# Mutating a nanobody against a YCII-related protein

The target, a YCII-related domain-containing protein from Hyphomicrobiales: MKHYVCRLLGPRPTFPQDMTPQEAAIMQAHVAYCGELLRTGKALIFGPVADPAGVWGLGVLQLPDDADPQAIIVDDPVIKADAGFTYQVMPMLRAATKETC

The starting nanobody: DVQLVESGGGLVQAGGSLGLSCAASGTISDIKEMGWYRQAPGKQREMVATSLTEDILRYADSAKGRFTISRDNAKNTVYLQMNSLKPEDTAVYYCNYLEYDGSLAANAYWGQGTQVTVSS

Modelled complex:
Amino acid sequence: MKHYVCRLLGPRPTFPQDMTPQEAAIMQAHVAYCGELLRTGKALIFGPVADPAGVWGLGVLQLPDDADPQAIIVDDPVIKADAGFTYQVMPMLRAATKETC
Amino acid sequence: DVQLVESGGGLVQAGGSLGLSCAASGTISDIKEMGWYRQAPGKQREMVATSLTEDILRYADSAKGRFTISRDNAKNTVYLQMNSLKPEDTAVYYCNYLEYDGSLAANAYWGQGTQVTVSS
């Protein structure tokens, strides 16, 4: 198993305070997609992070060694919508989880 | 179903001070961000200061060193102390309440706004 930190950035500094109805629908689909990843064990955790530089969405993926994390990213409704959201994906050098302790 | 009650706006001379407050009521989330935004005539609404948690605060560059945000979670109230006011600070100031649903999904609530006018 390999692990990846995914950092989701909104389209502008005033997001989500000024979220449009269209963006709200995209975010609902994104939350559902992340929920499926949690249920299938492909994601371990997701949630908004209170960063002084601005709130961003954390996701941690747990994938088989031969899996490509970009396949998960490109299928995310938040990316498919092409609405100005971006992901940074960083492999973890090591992960300690309750399953490995 | 969050209602916001703002107070503290008004007219002040340049170099003066004002304190704003905003109390949230209704169904209040434990996981919330509260803050202040402003909109001057002919400009877009902009962030002034937000309280992501009681201890994690964000300020716009224009507010740093002059404005202080604080909050009282027991009263669900956010405050903005504005010192060394300049005519450029003239705007309608809006209280914002944001409760996160997941990732970046959230529900946003806005106050009616309070006018701050800084005379030269």

The target site spans helical residues (P16 to D18, M27, Q28, V31), the strand residue P48 and loops (P13, T14, M19, A50 to V55). The nanobody's CDR2 lies against the A50 to V55 loop, while CDR3, CDR1 and framework residues gather around target P16 and Q17.

Every structure and binding outcome here is computed, not measured. Numbering is sequential along each chain, with no antibody scheme, and all mutations are in the nanobody.

## R58H

What happens to binding if we introduce R58H?

Result: Predicted binding decreases. In CDR2, R58 hydrogen-bonds to the backbone of target P52 and packs against P52, A53 and G54. Histidine only grazes P52, probably because it lacks arginine's reach.

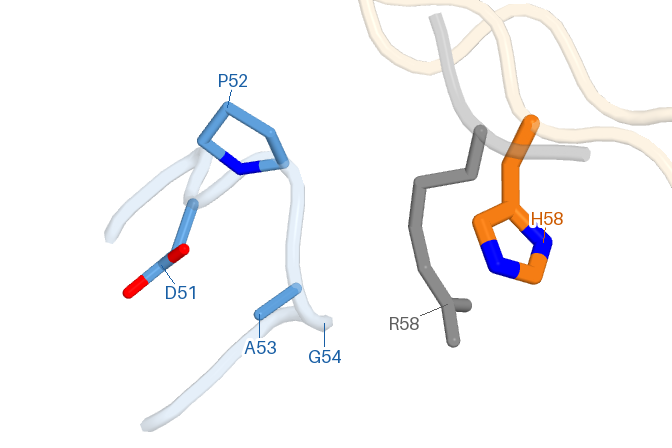
R58H beside target D51 to G54, with the old side chain gray, the new one orange and target residues blue. The close-ups each come from a single predicted structure, whose polar contacts are dashed; the text follows the consensus of the predictions, so the two can differ.

## L98G

Is L98G likely to harm binding?

Result: Yes, it is predicted to be very harmful. This CDR3 leucine rests on target P16 and Q17. Glycine removes that nonpolar surface and may loosen the loop, and no reliable pose emerges.

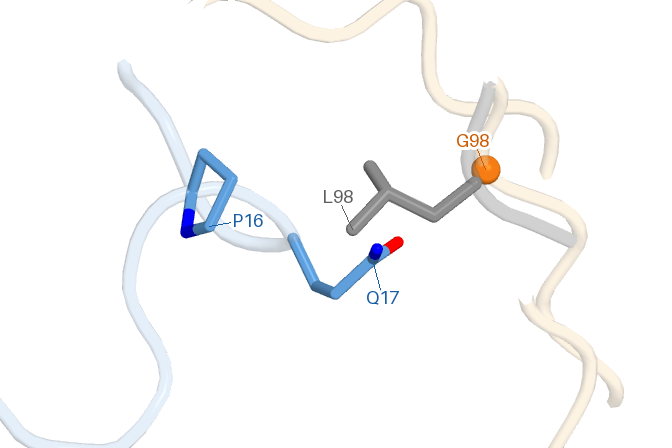
L98G with target P16 and Q17.

## T53F

Does the T53F mutant bind less well than the running best?

Result: Yes, far less well in the prediction. T53 in CDR2 only brushes target A50, yet with phenylalanine the complex cannot be placed with confidence. The contacts don't explain why.

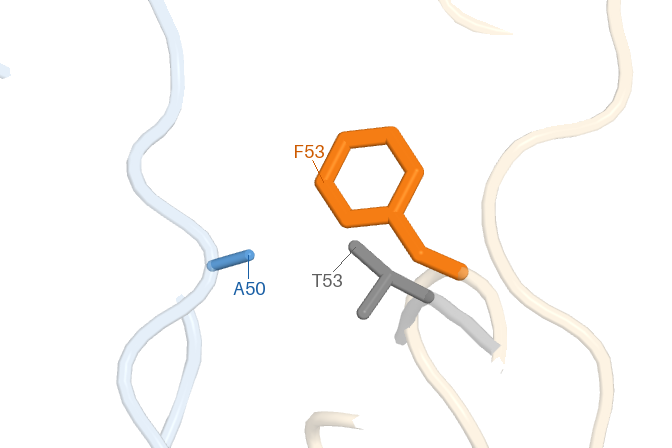
T53F near target A50, with the mutant laid onto the earlier design's pose.

## E33I+L104G+A108I

What is the net effect of E33I+L104G+A108I?

Result: A large predicted gain, making this the running best. In CDR1, I33 packs against target Q17 where glutamate made a hydrogen bond. In CDR3, G104 gives up leucine's contacts with target L8, F15 and V55 to G57, while I108 keeps target Q17 and adds M19.

The pose shifts. Framework Y37 moves its hydrogen bond from target Q17 to D18, and framework M47 meets target T14. Nanobody Y100 loses target V55, and S103 its bond to target H30. No single mutation can take the credit.

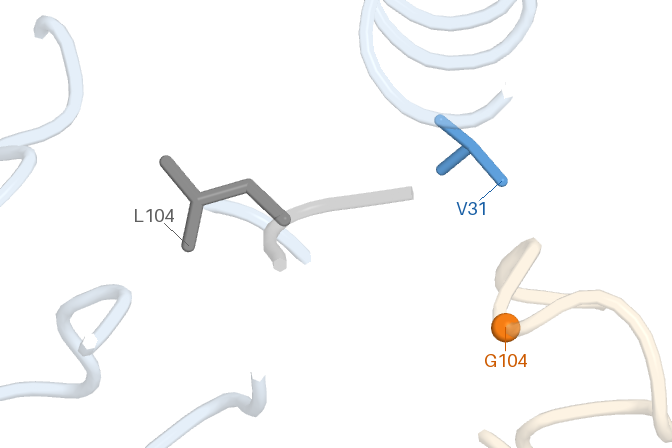
L104G near target V31, with the earlier binder laid onto the mutant's pose.

## I33T+T53F+S103N

How does binding respond to I33T+T53F+S103N?

Result: Predicted binding falls. T33 still meets target Q17, while F53 and CDR3's N103 remain marginal contacts with target A50 and V31. Nanobody T50, N96 and I108 each lose an interaction with Q17, which may explain the drop.

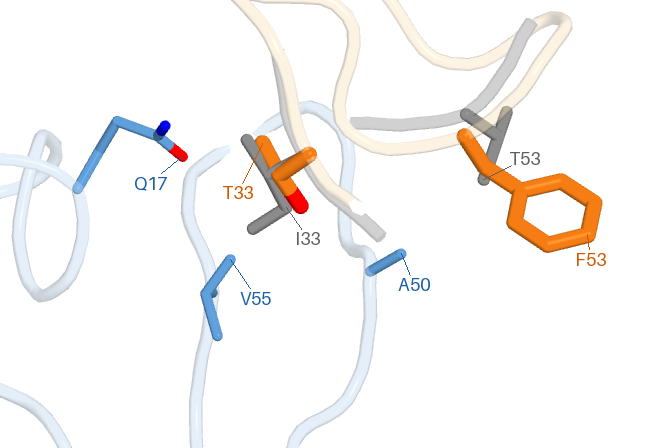
I33T and T53F with target Q17, A50 and V55.

## Y100W

Is Y100W likely to hurt?

Result: No, it is predicted to be neutral. Either aromatic ring at this CDR3 position lies against target P48, and the larger one finds no new partner. We keep tyrosine.

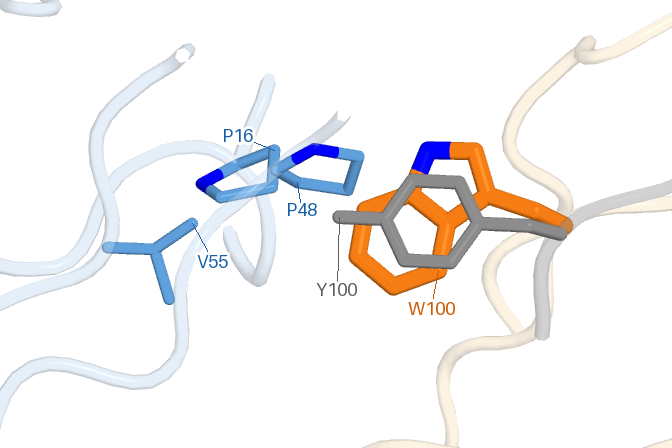
Y100W with target P16, P48 and V55.

## L98Y+S103F+I108V

Is L98Y+S103F+I108V a weaker binder than the running best?

Result: Yes, it is modelled as much weaker. Y98 adds target M19 to leucine's P16 and Q17 contacts, F103 hardly reaches target V31, and V108 keeps M19 but loses Q17. Crowding at 98 or thinner packing at 108 could be responsible.

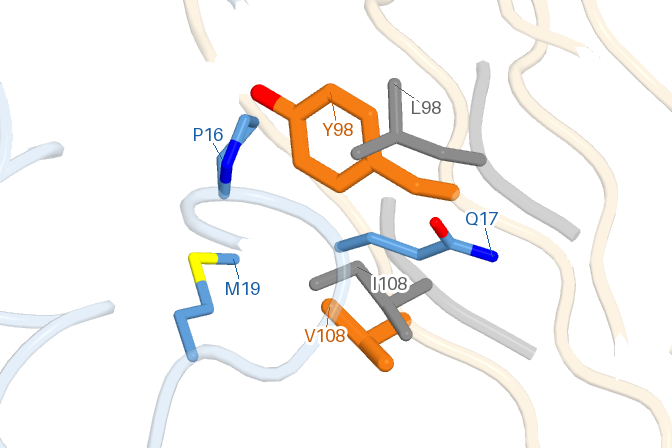
L98Y and I108V with target P16, Q17 and M19.

## A106I

On balance, what does A106I do?

Result: No net effect is predicted. Alanine at this CDR3 position skims target M19, whereas isoleucine packs against both P16 and M19. Nanobody R58 also picks up target A53, but the extra contacts bring no advantage.

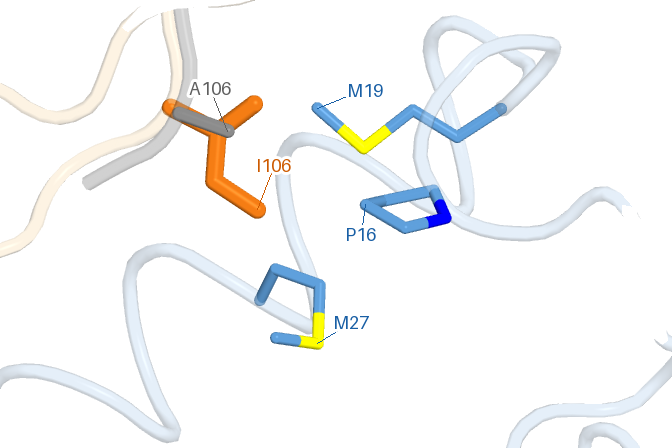
A106I with target P16, M19 and M27.

## A106V

What happens to binding with A106V?

Result: Predicted binding decreases. Valine makes fuller contact with target M19 than alanine does, so the contacts leave this loss unexplained.

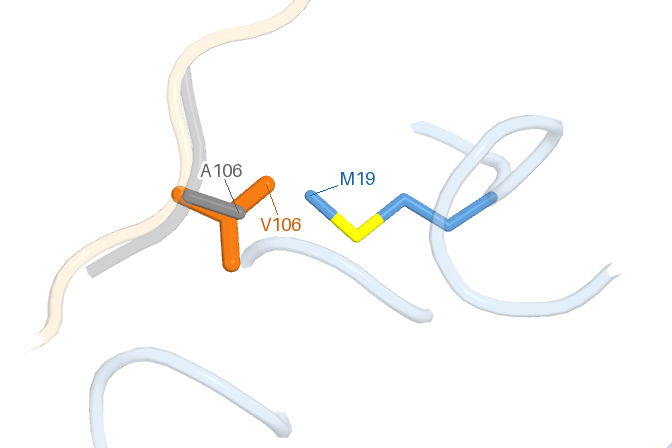
A106V beside target M19.

## A106P

Is A106P likely to be harmful?

Result: No, it is predicted to help, and it becomes the running best. Proline nestles against target P16, M19 and M27, although nanobody L52 loses target V55. Since isoleucine and valine did not help, the benefit may come from the ring's shape or a stiffer CDR3 more than from added hydrophobicity.

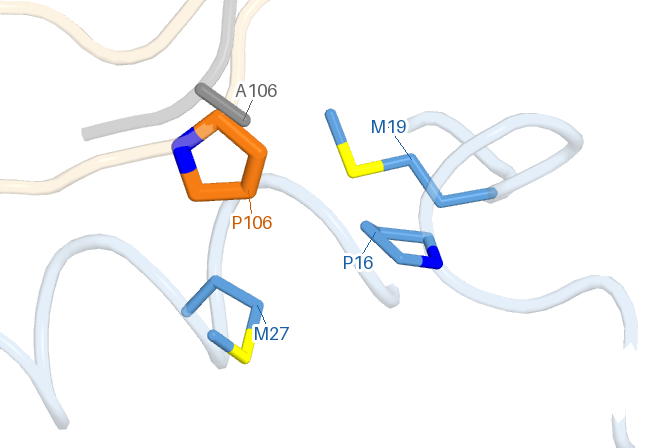
A106P with target P16, M19 and M27.

## L98V

Does L98V bind less well than the running best?

Result: No, it is predicted to bind better and is carried forward. Leucine by now contacts only target P16, and valine packs against Q17 instead. A short branched side chain seems to suit this spot, supplying nonpolar surface that glycine lacked.

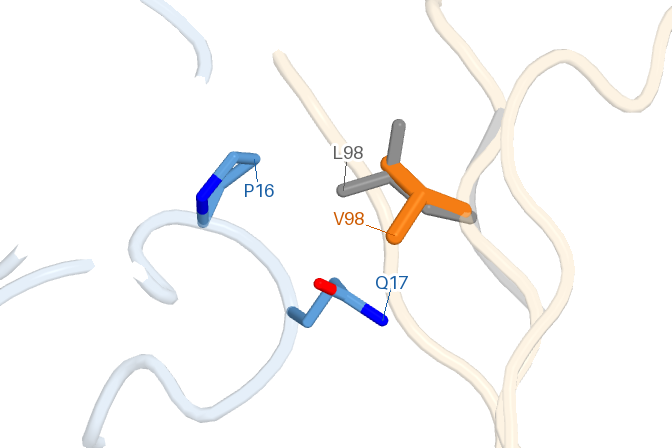
L98V with target P16 and Q17.

## L52V+I56S+A105P

What is the net effect of L52V+I56S+A105P?

Result: A large predicted loss. In CDR2, V52 keeps target A50, but small, polar S56 gives up isoleucine's packing on target A50 and P52. In CDR3, P105 adds target Q28 to V31. Nanobody Y37 and N96 lose hydrogen bonds to target D18 and Q17, and R58 leaves target G54. The damage is widespread and cannot be pinned on one mutation.

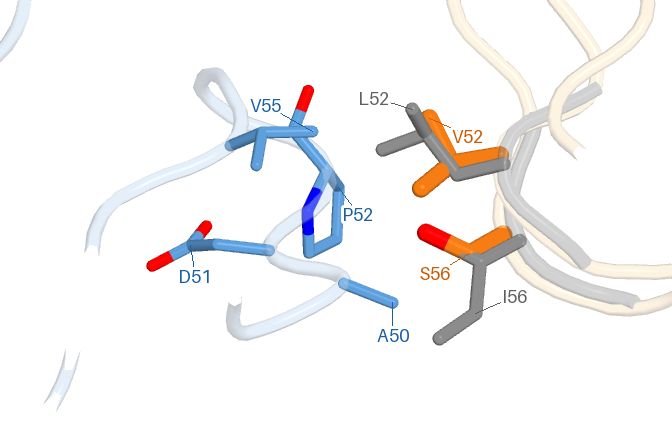
L52V and I56S with target A50, D51, P52 and V55.

## I33Q+T50S+I56F

How does binding change with I33Q+T50S+I56F?

Result: Predicted binding drops sharply. Q33 makes only glancing contact where isoleucine packed against target Q17, and CDR2's S50 keeps only its hydrogen bond to Q17. F56 holds target P52 but loses A50, and nanobody R58 loses target G54. Packing thins in both parts of the site, a plausible cause.

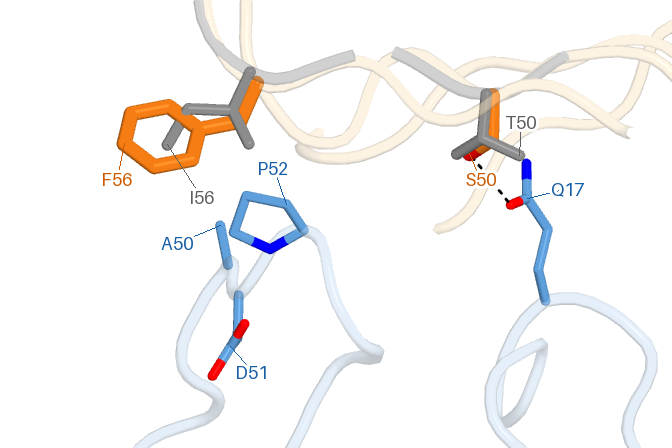
I56F and T50S with target Q17, A50, D51 and P52.

## S103A

Is S103A likely to harm binding?

Result: No, the prediction is neutral. Both residues just brush target V31, and serine's bond to target H30 disappeared with the earlier pose shift, so its hydroxyl appears dispensable. Serine stays.

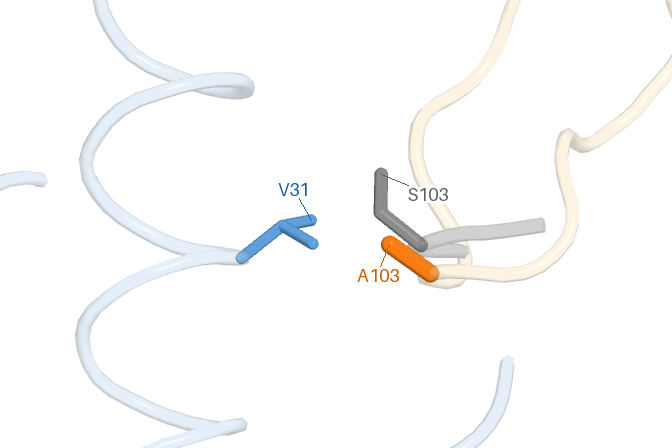
S103A near target V31.

## I33W

Does I33W bind more weakly than the running best?

Result: Yes, according to the prediction. Tryptophan spreads from target Q17 to P16 and V55. Nanobody Y37 gains a hydrogen bond to Q17 and L52 regains V55, but T50, R58 and framework W110 lose packing on target Q17, G54 and D18, respectively. The bulky ring may unsettle the wider fit.

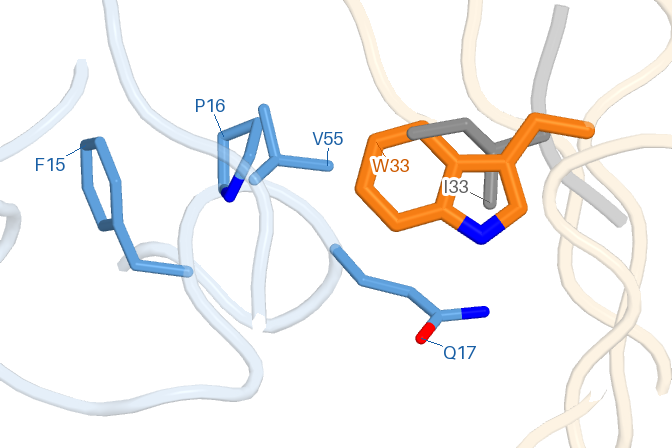
I33W with target F15, P16, Q17 and V55.

## R58L

What is the overall effect of R58L?

Result: A large predicted loss. Leucine cannot make arginine's hydrogen bond to the target P52 backbone, and the nanobody adopts a different pose, with L58 against target M19. Together with R58H, this suggests that a long hydrogen-bond donor anchors CDR2.

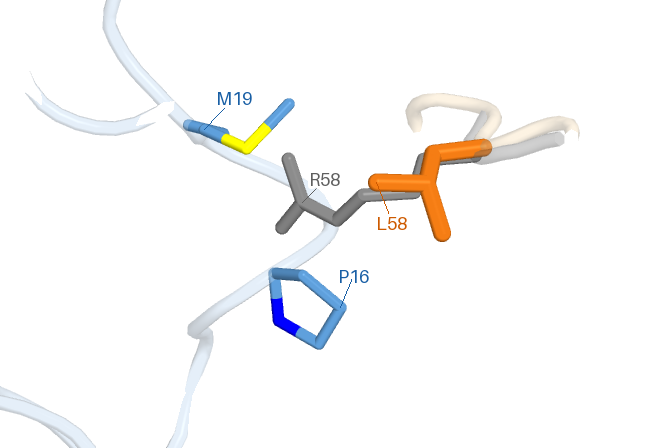
R58L with target P16 and M19, the earlier binder laid onto the mutant's pose.

## G35D

What happens to binding if we introduce G35D?

Result: Predicted binding falls steeply. G35 in CDR1 sits at the edge of contact with target Q17, and aspartate yields no trustworthy pose. It may force bulk and charge into the space that Q17 needs.

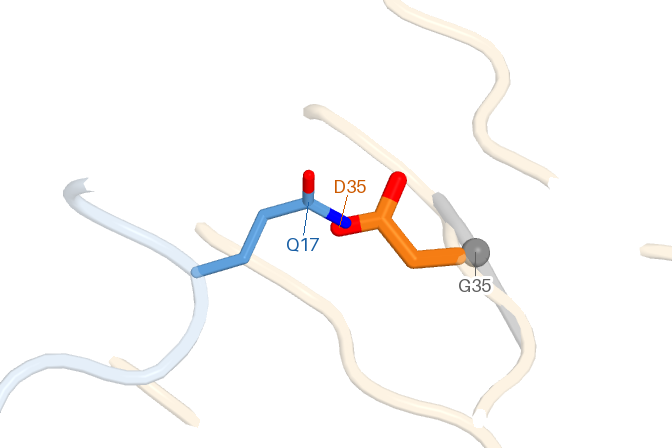
G35D near target Q17, with the mutant laid onto the earlier design's pose.

## T50S

Is T50S alone likely to hurt?

Result: No, it is predicted to be neutral, and we keep threonine. Serine loses packing on target Q17 but preserves the hydrogen bond, while nanobody L52 regains target V55. The hydroxyl seems sufficient, which points to I33Q, I56F or the combination as the cause of the earlier triple mutant's loss.

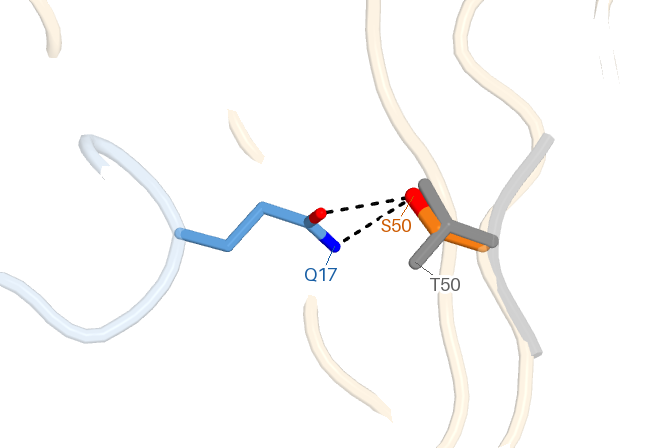
T50S beside target Q17.

## V98I

Does V98I bind less well than the running best?

Result: Yes, far less well in the prediction. Isoleucine touches target P16 as well as Q17. Nanobody L52 regains target V55 and R58 gains a bond to the target P13 backbone, but R58 loses target G54 and W110 loses target D18. One extra carbon may be enough to disturb a snug fit.

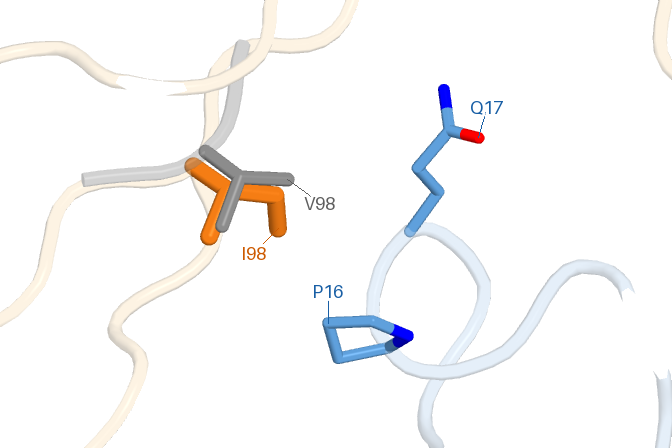
V98I with target P16 and Q17.

## What this target wants

The best design carries E33I+L98V+L104G+A106P+A108I. It is predicted to bind far better than the start, with a confidently modelled interface.

Its sequence: DVQLVESGGGLVQAGGSLGLSCAASGTISDIKIMGWYRQAPGKQREMVATSLTEDILRYADSAKGRFTISRDNAKNTVYLQMNSLKPEDTAVYYCNYVEYDGSGAPNIYWGQGTQVTVSS

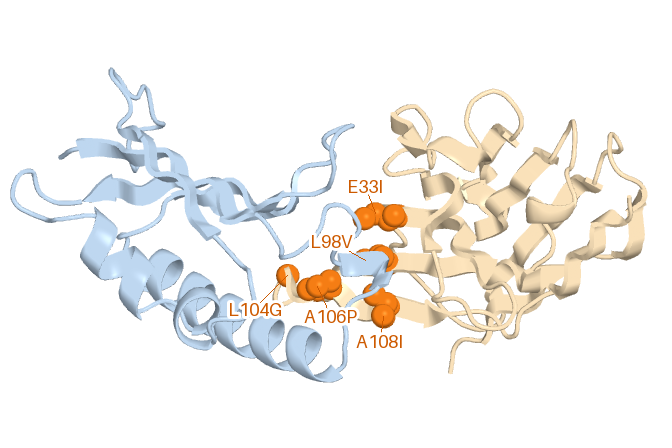
The final complex, with the target pale blue, the nanobody pale orange and side chains that differ from the start as orange spheres.

The predictions favor enclosing target Q17. Nanobody I33, V98 and I108 supply branched nonpolar packing, while N96 and a hydroxyl at 50 supply hydrogen bonds. Next door, framework Y37 and W110 hold target D18. I33 and I108 arrived together with G104, so their separate contributions are unknown.

They also favor arginine at 58 to reach the target P52 backbone, with L52 and I56 covering the nonpolar surface of that loop. In CDR3, proline at 106 suits target P16, M19 and M27, and either tyrosine or tryptophan at 100 serves target P48.

The predictions argue against extra bulk at 33, aspartate at 35, phenylalanine at 53, histidine or leucine at 58, valine at 106, and anything tried at 98 in place of valine. Around target Q17, they favor a precise fit over a larger side chain.